# Side-chain edits in a minibinder for an IraD/Gp25-like protein

The target is an IraD/Gp25-like domain-containing protein, possibly a single domain of it: MSEEFLGTGWSFPVDTDHRGDVAASSAETDIRESIRIILGTAKGERLMRPEFGCDIHKHLFSAANPATLNMIERSVQEALVRWEPRIDIESVDARTDDQQPNKVLIEIDYHVRTTNSLSNMVYPFYLTEGDG

The starting binder is: QETEEEIFRRFRKKLLEVIEEFERKVEEWNKESDKSKKEYEKIFEEYEEKNAEIFKELRKELAEARERRANQ

This is the structural model for those sequences.
């Protein structure tokens, strides 16, 4: 069902390679770009993107408390497992920035299935309210 | 004519550009001493509209490309 709109095209190959040795670096960049798009796209009532995306945006007006952080972690993992099949998620850790309590830093540890290489990415997400 | 793969690549670039603009606006909002909740909501709504329009266009062009391939 969820694949009908996009099929395999969103996590699609990046082998536009003019050079073989750059392909691995391009694939990592493509995966990071895919993650940014998946997490940046709100799931919603808009029919043009029914199930694609991530639920973190429903927390935009929530305070940065432990329950919200846990929900953000679960939403990120669910979205990436569903929409980015080239990776296995090792962990997702959401924490507030010490200097900016409304800024949530989402740290994603994953490995690329084809190369089994480990990678790390931090995705910032701003809430309208911090702790106060 | 464009293949499905070429269409996805073009729309990925468009989405990344919109995302970068959104990120820049939120960072600017976050630097203000009075970080208005209403202003952030407006920034997010404008972003959501642009994002949704891109997906609408992507869906249309993918459907057309799939129809062209089916007729060959």
């Amino acid at each position: 069902m969820s694949e009908e709109f996009l099929g395999t095209g969103w996590s699609f190959p990046v082998d536009t390679d003019h050079r073989g040795d750059v392909a691995a670096s391009s694939a990592e960049t493509d995966i990071r770009e895919s993650i940014r798009i998946i997490l940046g796209t709100a799931k919603g009532e808009r029919l043009m993107r029914p199930e694609f995306g991530c639920d973190i945006h429903k927390h935009l007006f929530s305070a940065a408390n432990p329950a919200t952080l846990n929900m953000i972690e679960r939403s990120v993992q669910e979205a990436l497992v569903r929409w980015e099949p080239r990776i296995d998620i090792e962990s997702v850790d959401a924490r507030t920035d010490d200097q900016q309590p409304n800024k949530v830093l989402i740290e994603i540890d994953y490995h690329v299935r084809t190369t089994n290489s480990l990678s790390n990415m931090v995705y910032p997400f701003y809430l309208t309210e911090g702790d106060g | 004519q464009e293949t499905e793969e070429e269409i996805f690549r073009r729309f990925r670039k468009k989405l990344l550009e919109v995302i970068e603009e959104f990120e820049r606006k939120v960072e600017e909002w976050n630097k203000e001493s009075d970080k208005s909740k209403k202003e952030y909501e407006k920034i997010f709504e404008e972003y959501e509209e642009k994002n949704a329009e891109i997906f609408k266009e992507l869906r249309k062009e993918l459907a057309e490309a799939r129809e062209r391939r089916a007729n060959q």

All structures and effects described here are computed predictions, and none has been tested by experiment.

## Round 1

A variant with glutamine in place of Phe44, glutamine in place of Asn51 and valine in place of Leu62 is set against the starting design, and its predicted binding is inferior.

All three sit on the binder's second helix. Phe44 rests against the target's His57 and Leu60, whereas Gln44 only grazes the surface, and the binder's Tyr40 also loses hold of target Tyr126. Gln51 gains hydrogen bonds to the target's Gly40 backbone and Thr41, and Val62 meets target Phe5. The lost aromatic contacts may outweigh these gains. The starting design remains the incumbent, the best so far.

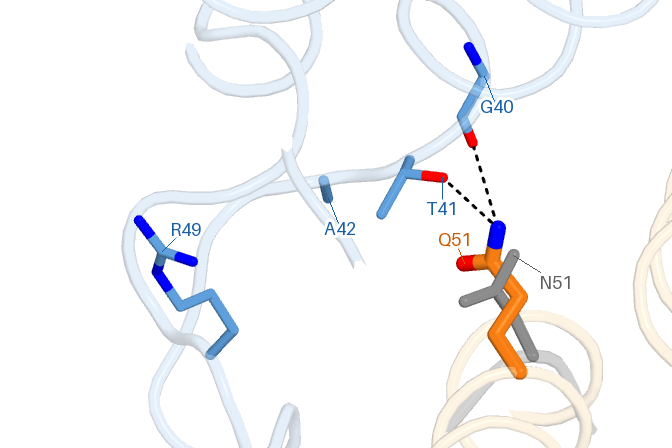
Glutamine (orange) in place of binder Asn51 (gray), with target Gly40, Thr41, Ala42 and Arg49 in blue. Only one of the repeated predictions is pictured each time, with dashes for its possible hydrogen bonds; some don't hold up in repeat predictions, and the text doesn't count them.

## Round 2

Within the binder, alanine in place of Val26 increases the predicted affinity for the target.

This first-helix position touches Tyr126, on a target strand, with either side chain, so a methyl group suffices for contact. Elsewhere, binder Lys37 trades target Phe61 for closer contact with Glu129, and binder Arg59 leaves target Met48. These small changes do not clearly explain the gain. The Ala26 variant becomes the incumbent.

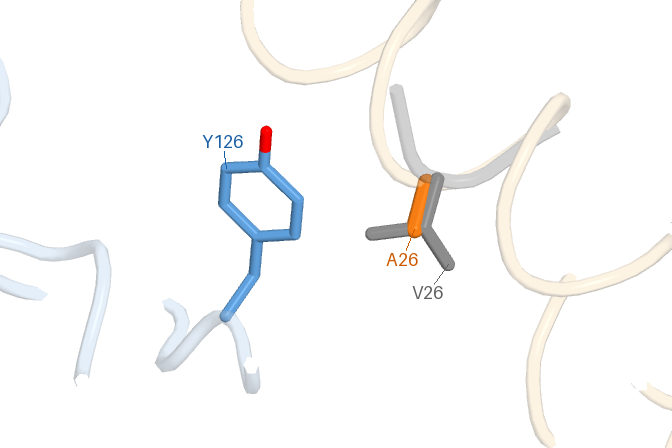
Alanine in place of binder Val26, beside target Tyr126.

## Round 3

A variant with valine in place of Ala26, glutamine in place of Glu48 and glutamine in place of Arg59 is assessed against the incumbent. Its predicted binding is better.

The restored Val26 still meets target Tyr126. On the second helix, Gln48 lies against target Arg46, which the glutamate only brushed. Gln59 settles on the target's Phe5 and Met48, where the incumbent's arginine has no lasting contact. A shorter, uncharged side chain may suit that greasy patch, although neither glutamine is tested alone. This variant becomes the incumbent.

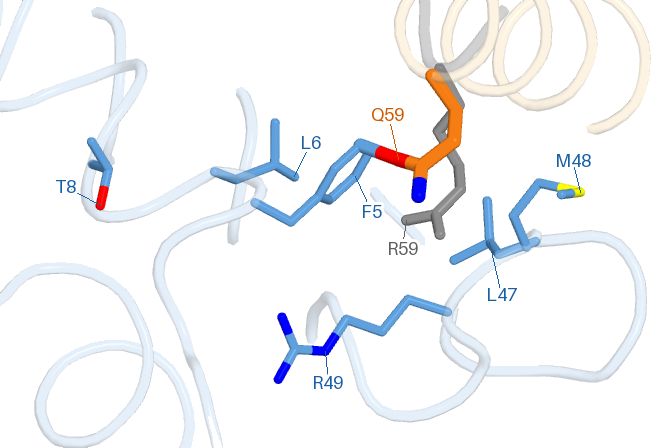
Glutamine in place of binder Arg59, near target Phe5, Leu6, Leu47 and Met48.

## Round 4

The predicted affinity conferred by valine in place of Ile19, serine in place of Asn30 and glycine in place of Phe55 trails far behind the incumbent's.

Phe55 nestles among the target's Phe5, Leu6, Thr41, Leu47 and Phe52. Glycine leaves that largely hydrophobic site empty and also tends to weaken a helix. On the first helix, Val19 loses the isoleucine's contact with target Ile37, while Ser30 keeps a hydrogen bond to target Gln100 but drops the one to Asn102. The binder shifts position, and any of these losses could contribute.

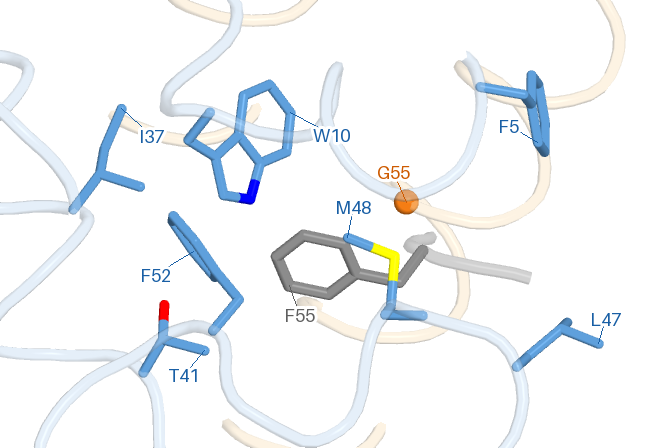
Glycine in place of binder Phe55, among target Phe5, Thr41, Leu47 and Phe52.

## Round 5

Were the binder to take on alanine in place of Lys37, the predicted result would be a loss of binding.

Lys37, on the second helix, forms a salt bridge with Glu129 in the target's C-terminal loop. Alanine touches the target's Phe61 and Thr128 but cannot pair with a charge. Since this edit stands alone, the missing salt bridge is the likely cause, and the lysine stays.

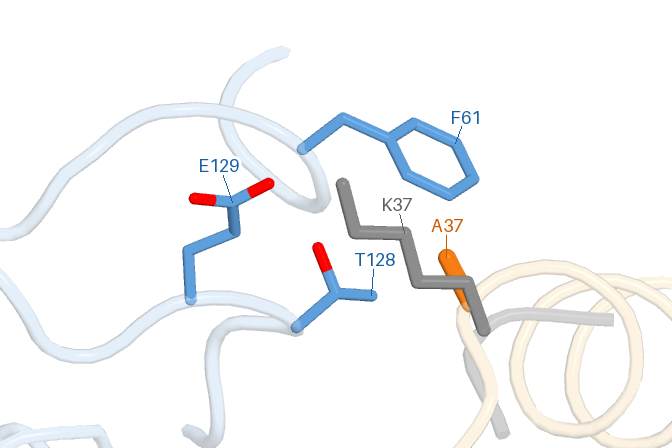
Alanine in place of binder Lys37, with target Phe61, Thr128 and Glu129.

## Round 6

Set against the incumbent, a variant with valine in place of Ile19, alanine in place of Lys37 and leucine in place of Tyr40 shows far inferior predicted binding.

The variant cannot be placed reliably on the target, so its contacts are unknown. In the incumbent, Tyr40 lies against the target's Leu60, Tyr126 and Thr128 and hydrogen-bonds to the Tyr126 backbone. Leucine has neither the ring nor the hydroxyl for this role, but the other edits also remove groups that touch the target and may share responsibility.

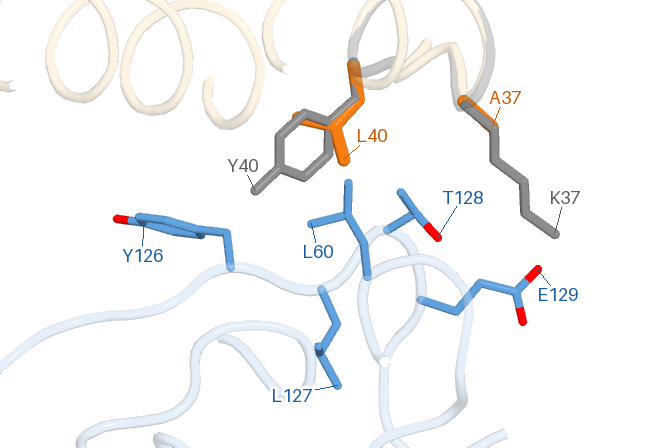
Leucine and alanine in place of binder Tyr40 and Lys37, laid onto the incumbent's pose near target Leu60, Tyr126, Thr128 and Glu129.

## Round 7

Within the binder, valine in place of Ile19, alanine in place of Lys37 and methionine in place of Gln48 together sharply decrease the predicted affinity.

The binder moves to a different position. Val19 meets target Arg86 instead of Ile37, Ala37 has no stable partner, and the new methionine lies against target Phe52 instead of Arg46. Ala37 alone costs less, which suggests that one or both of the other edits add to the damage.

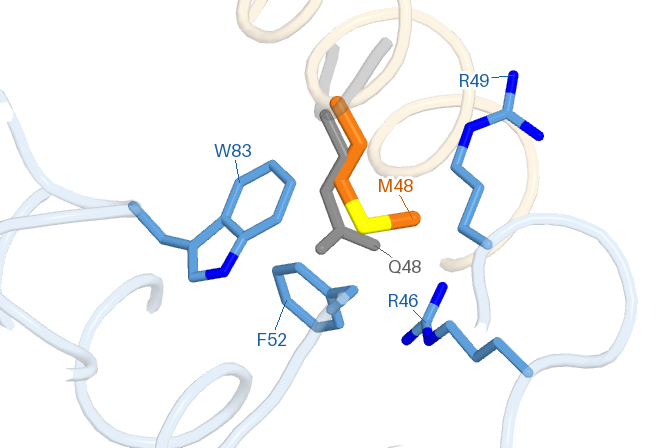
Methionine in place of binder Gln48, with the old binder laid onto the new pose near target Arg46, Arg49, Phe52 and Trp83.

## Round 8

A variant with alanine in place of Glu5, glycine in place of Phe55 and glutamate in place of Gln59 is compared with the incumbent. Its computed binding is much worse.

Ala5 gives up the glutamate's contact with target Pro13, and Gly55 again vacates the hydrophobic site. Glu59 hydrogen-bonds to the backbone of target Met48 but leaves Phe5. The binder shifts, and its Glu45, Gln48 and Ala52 all lose target Arg46. Gly55 is shared with round 4, making the missing ring the leading suspect.

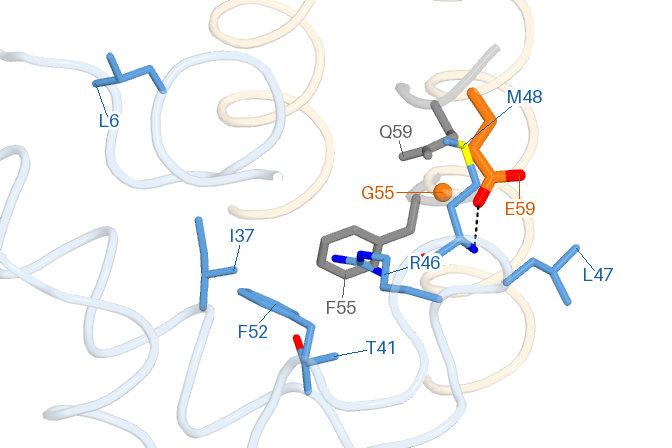
Glycine and glutamate in place of binder Phe55 and Gln59, near target Leu6, Arg46, Leu47, Met48 and Phe52.

## Round 9

The affinity expected from methionine in place of Glu41 falls short of the incumbent's.

Glu41, on the second helix, touches target Phe61. Methionine reaches Leu60 as well, a seemingly good hydrophobic match. However, the binder's Tyr40 no longer lies against target Tyr126, and its Glu20 loses a salt bridge to target Arg36. The local gain appears to be outweighed by losses elsewhere, so the glutamate stays.

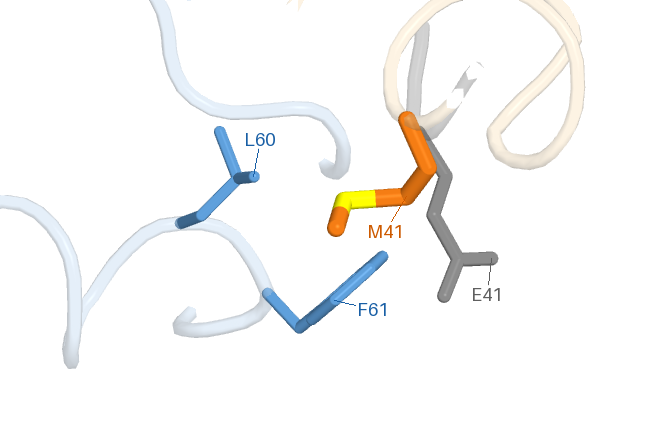
Methionine in place of binder Glu41, beside target Leu60 and Phe61.

## Round 10

Were the binder to carry leucine in place of Tyr40, the predicted result would be a large loss of binding.

This edit from round 6, now made alone, is enough to leave the complex without a dependable model. Leucine is hydrophobic, but it probably cannot span the target's Leu60, Tyr126 and Thr128 as the ring does, and its side chain cannot hydrogen-bond to the Tyr126 backbone.

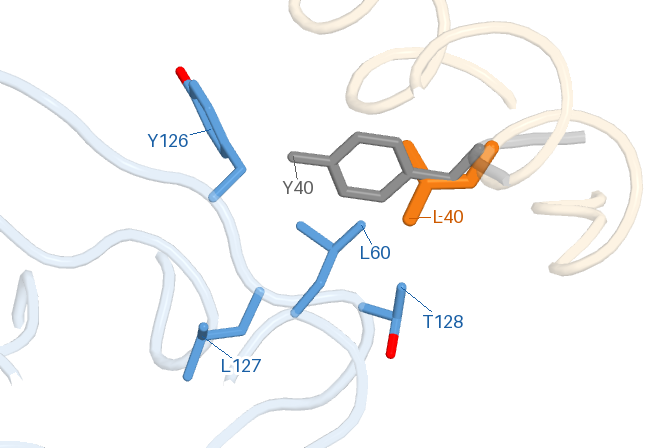
Leucine in place of binder Tyr40, laid onto the incumbent's pose near target Leu60, Tyr126 and Thr128.

## Round 11

The variant with tryptophan in place of Tyr47 is set against the incumbent, and its modelled binding is far inferior.

Tyr47, on the second helix, rests on Gly40 in a target helix and hydrogen-bonds to its backbone, which glycine leaves unusually exposed. Tryptophan keeps the contact and adds target His57, but loses the hydrogen bond. The site seems to reward a well-placed hydroxyl more than a larger ring.

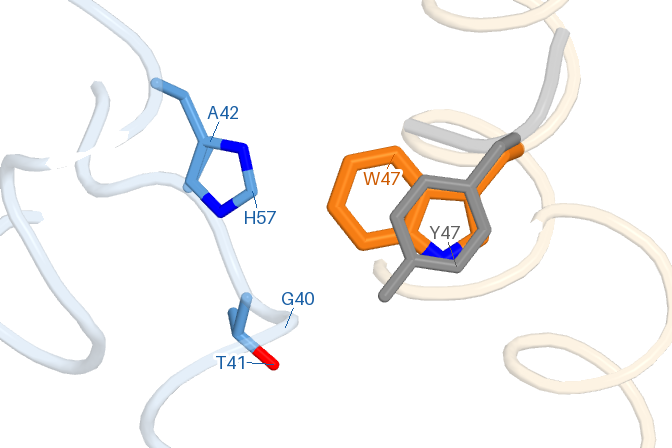
Tryptophan in place of binder Tyr47, with target Gly40, Thr41, Ala42 and His57.

## Round 12

Within the binder, methionine in place of Tyr40 greatly decreases the predicted affinity.

Again, no trustworthy arrangement of the complex emerges. Methionine is longer and more flexible than leucine, yet it too fails to stand in for tyrosine at the target's Leu60, Tyr126 and Thr128. Both replacements lack the ring and the hydroxyl, so they do not show which feature matters more.

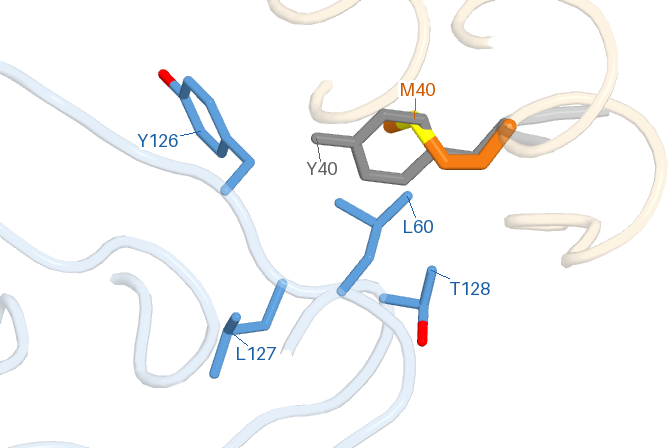
Methionine in place of binder Tyr40, laid onto the incumbent's pose near target Leu60, Tyr126 and Thr128.

## Round 13

The variant with aspartate in place of Glu5 is weighed against the incumbent. Its predicted binding is about equivalent.

Near the start of the first helix, Glu5 touches target Pro13, whereas aspartate touches the neighboring Phe12. The charge is preserved and neither forms a salt bridge with the target, which may be why length matters little here. The incumbent is retained.

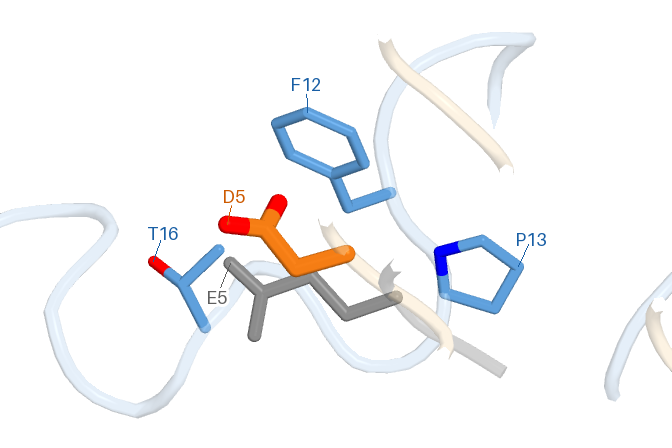
Aspartate in place of binder Glu5, near target Phe12, Pro13 and Thr16.

## Round 14

The predicted affinity conferred by phenylalanine in place of each of Leu16, Glu23 and Leu62 lies far below the incumbent's.

Leu16 fits against the target helix bearing Glu33, Arg36 and Ile37, and Phe16 loses Ile37, the hydrophobic partner. Phe23 finds target Tyr123 but forfeits the glutamate's salt bridge to Arg36. Phe62 gains target Phe5, while binder Tyr40 slips off target Tyr126. The new aromatic contacts apparently do not repay what is lost.

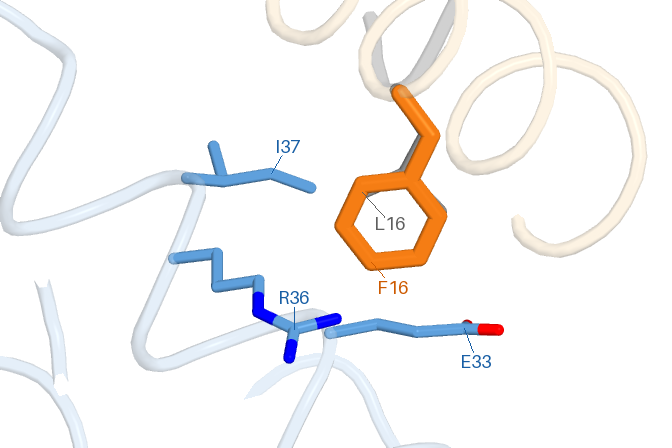
Phenylalanine in place of binder Leu16, against target Glu33, Arg36 and Ile37.

## Round 15

Were the binder to take on aspartate in place of Glu23, a loss of binding would be expected.

Glu23, on the first helix, pairs with target Arg36. Aspartate has the same charge but is one methylene shorter and makes no lasting contact. The nearby bridge from binder Glu20 to Arg36 disappears too. The exchange tolerated at position 5 is costly here, probably because a salt bridge depends on reach. Glu23 stays.

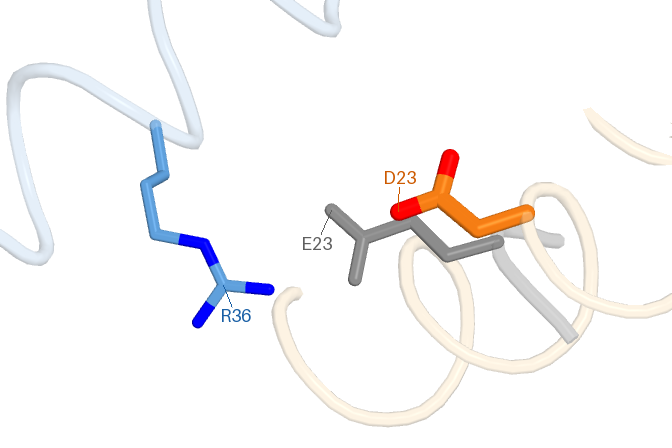
Aspartate in place of binder Glu23, with target Arg36.

## Round 16

Set against the incumbent, a variant with aspartate in place of Lys37, valine in place of Phe55 and methionine in place of Leu62 has far inferior predicted binding.

Its placement is too uncertain to yield contacts. Judging from the incumbent, Asp37 would bring a like charge toward target Glu129, and valine would underfill the hydrophobic site around target Leu47 and Phe52. Leu62 has no stable target contact to lose, so the first two edits are the likelier causes.

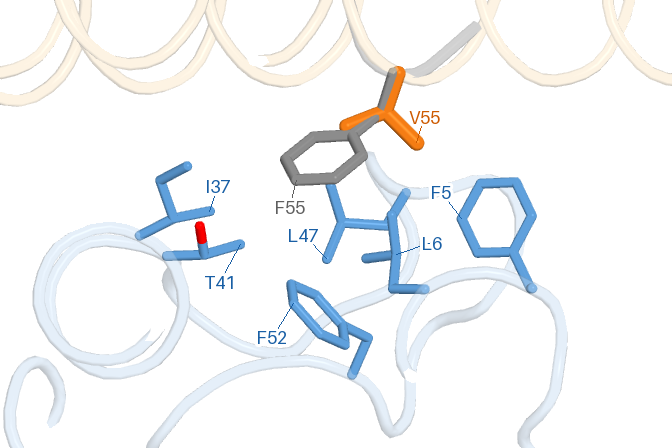
Valine in place of binder Phe55, laid onto the incumbent's pose among target Phe5, Leu6, Thr41, Leu47 and Phe52.

## Round 17

Within the binder, phenylalanine in place of Glu20, leucine in place of Trp29 and glutamate in place of Ala52 together greatly lower the predicted affinity.

No reliable bound structure is obtained. The edits remove a salt-bridge partner of target Arg36, shrink the side chain resting on target Thr128, and enlarge the small residue beside target Arg46. Glu52 could in principle pair with that arginine, but it might also crowd it. The separate effects remain unresolved.

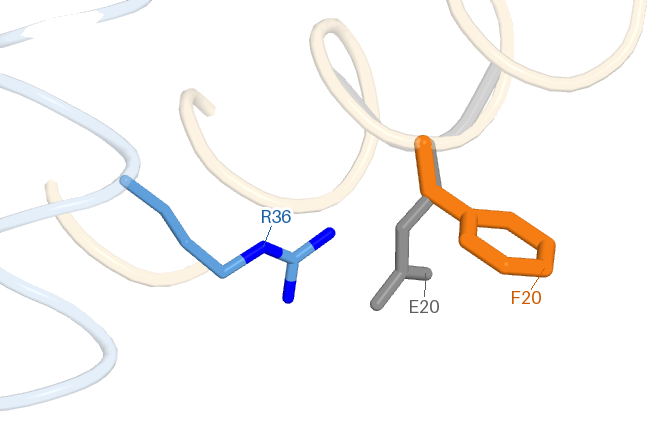
Phenylalanine in place of binder Glu20, laid onto the incumbent's pose beside target Arg36.

## Round 18

A variant with arginine in place of Tyr40, leucine in place of Phe44 and tryptophan in place of Leu62 is judged against the incumbent. Its computed binding is much worse.

As with every other replacement of Tyr40, the binder's position on the target is uncertain. Arginine would put a charge beside target Leu60, and Leu44 removes the ring that covers the target's His57 and Leu60. Losing Tyr40 could account for the result alone, so little can be inferred about Leu44 or Trp62.

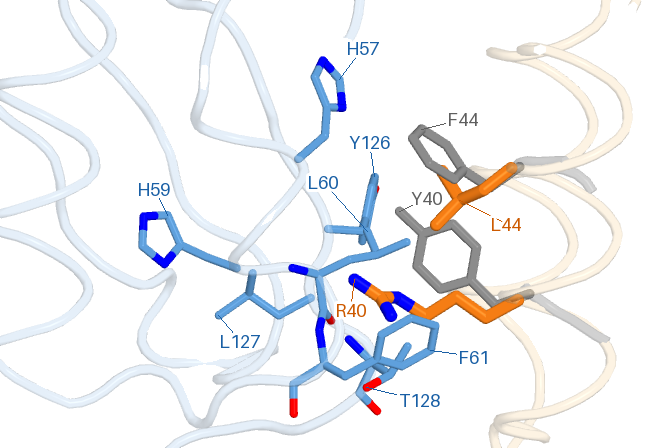
Arginine and leucine in place of binder Tyr40 and Phe44, laid onto the incumbent's pose near target His57, Leu60, Tyr126 and Thr128.

## Round 19

The predicted affinity conferred by leucine in place of Phe8, glycine in place of Glu23 and histidine in place of Gln48 trails the incumbent's by a wide margin.

Phe8 touches the target's Leu6 and Pro13, whereas leucine moves to Trp10 and Ser11. Gly23 loses the salt bridge to target Arg36 and may loosen the first helix. His48 exchanges target Arg46 for Ala42. The lost bridge echoes round 15, though all three edits may contribute.

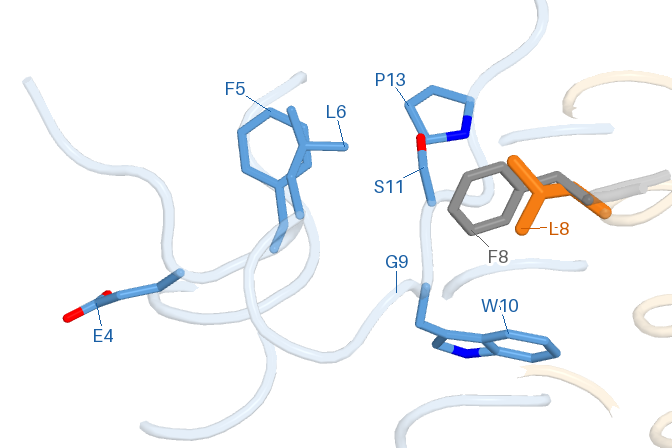
Leucine in place of binder Phe8, near target Leu6, Trp10, Ser11 and Pro13.

## The resulting design

The best design overall comes from round 3: QETEEEIFRRFRKKLLEVIEEFERKVEEWNKESDKSKKEYEKIFEEYQEKNAEIFKELQKELAEARERRANQ

It differs from the start only by glutamine in place of Glu48 and of Arg59. Its interface is modelled with confidence, and its predicted binding is far better than that of the starting design.

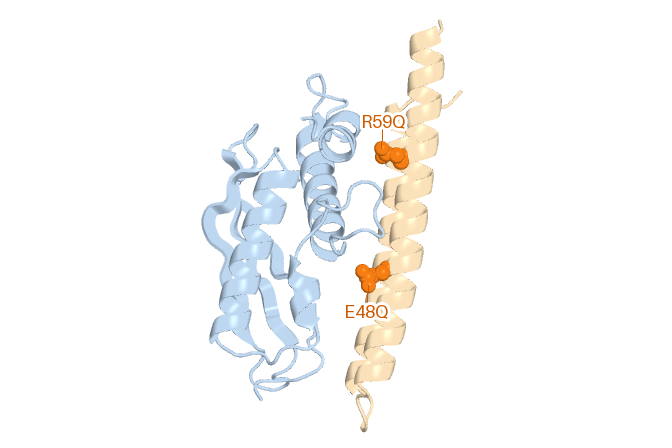
The whole final complex, with the target pale blue, the binder pale orange and the side chains that differ from the start as orange spheres.

## What the predictions favor

The predictions favor a binder whose second helix presents aromatic side chains to the target. The clearest cases are Tyr40, at the target's Leu60, Tyr126 and Thr128, and Tyr47, at target Gly40, each combining ring contact with a hydrogen bond to the backbone. Phe55, in the site around target Leu47 and Phe52, and Phe44, on target His57 and Leu60, also appear important, though they are changed only alongside other residues. With the same caution, the first helix is best left with Leu16 and Ile19 against target Ile37.

Charged side chains need both the right sign and enough reach: Glu23, accompanied by Glu20, for target Arg36, and Lys37 for target Glu129. Glutamines at binder positions 48 and 59 are favored as a pair, meeting the target's Arg46 and its Phe5 and Met48 respectively. Binder position 5 accepts either acidic residue, and position 26 accepts alanine or valine.

The predictions argue against replacing either tyrosine, shrinking Phe55, or shortening or neutralizing the partners of Arg36 and Glu129. They also discourage adding hydrophobic bulk merely to touch more of the target, since the larger contact from Met41 or Trp47 comes with weaker predicted binding.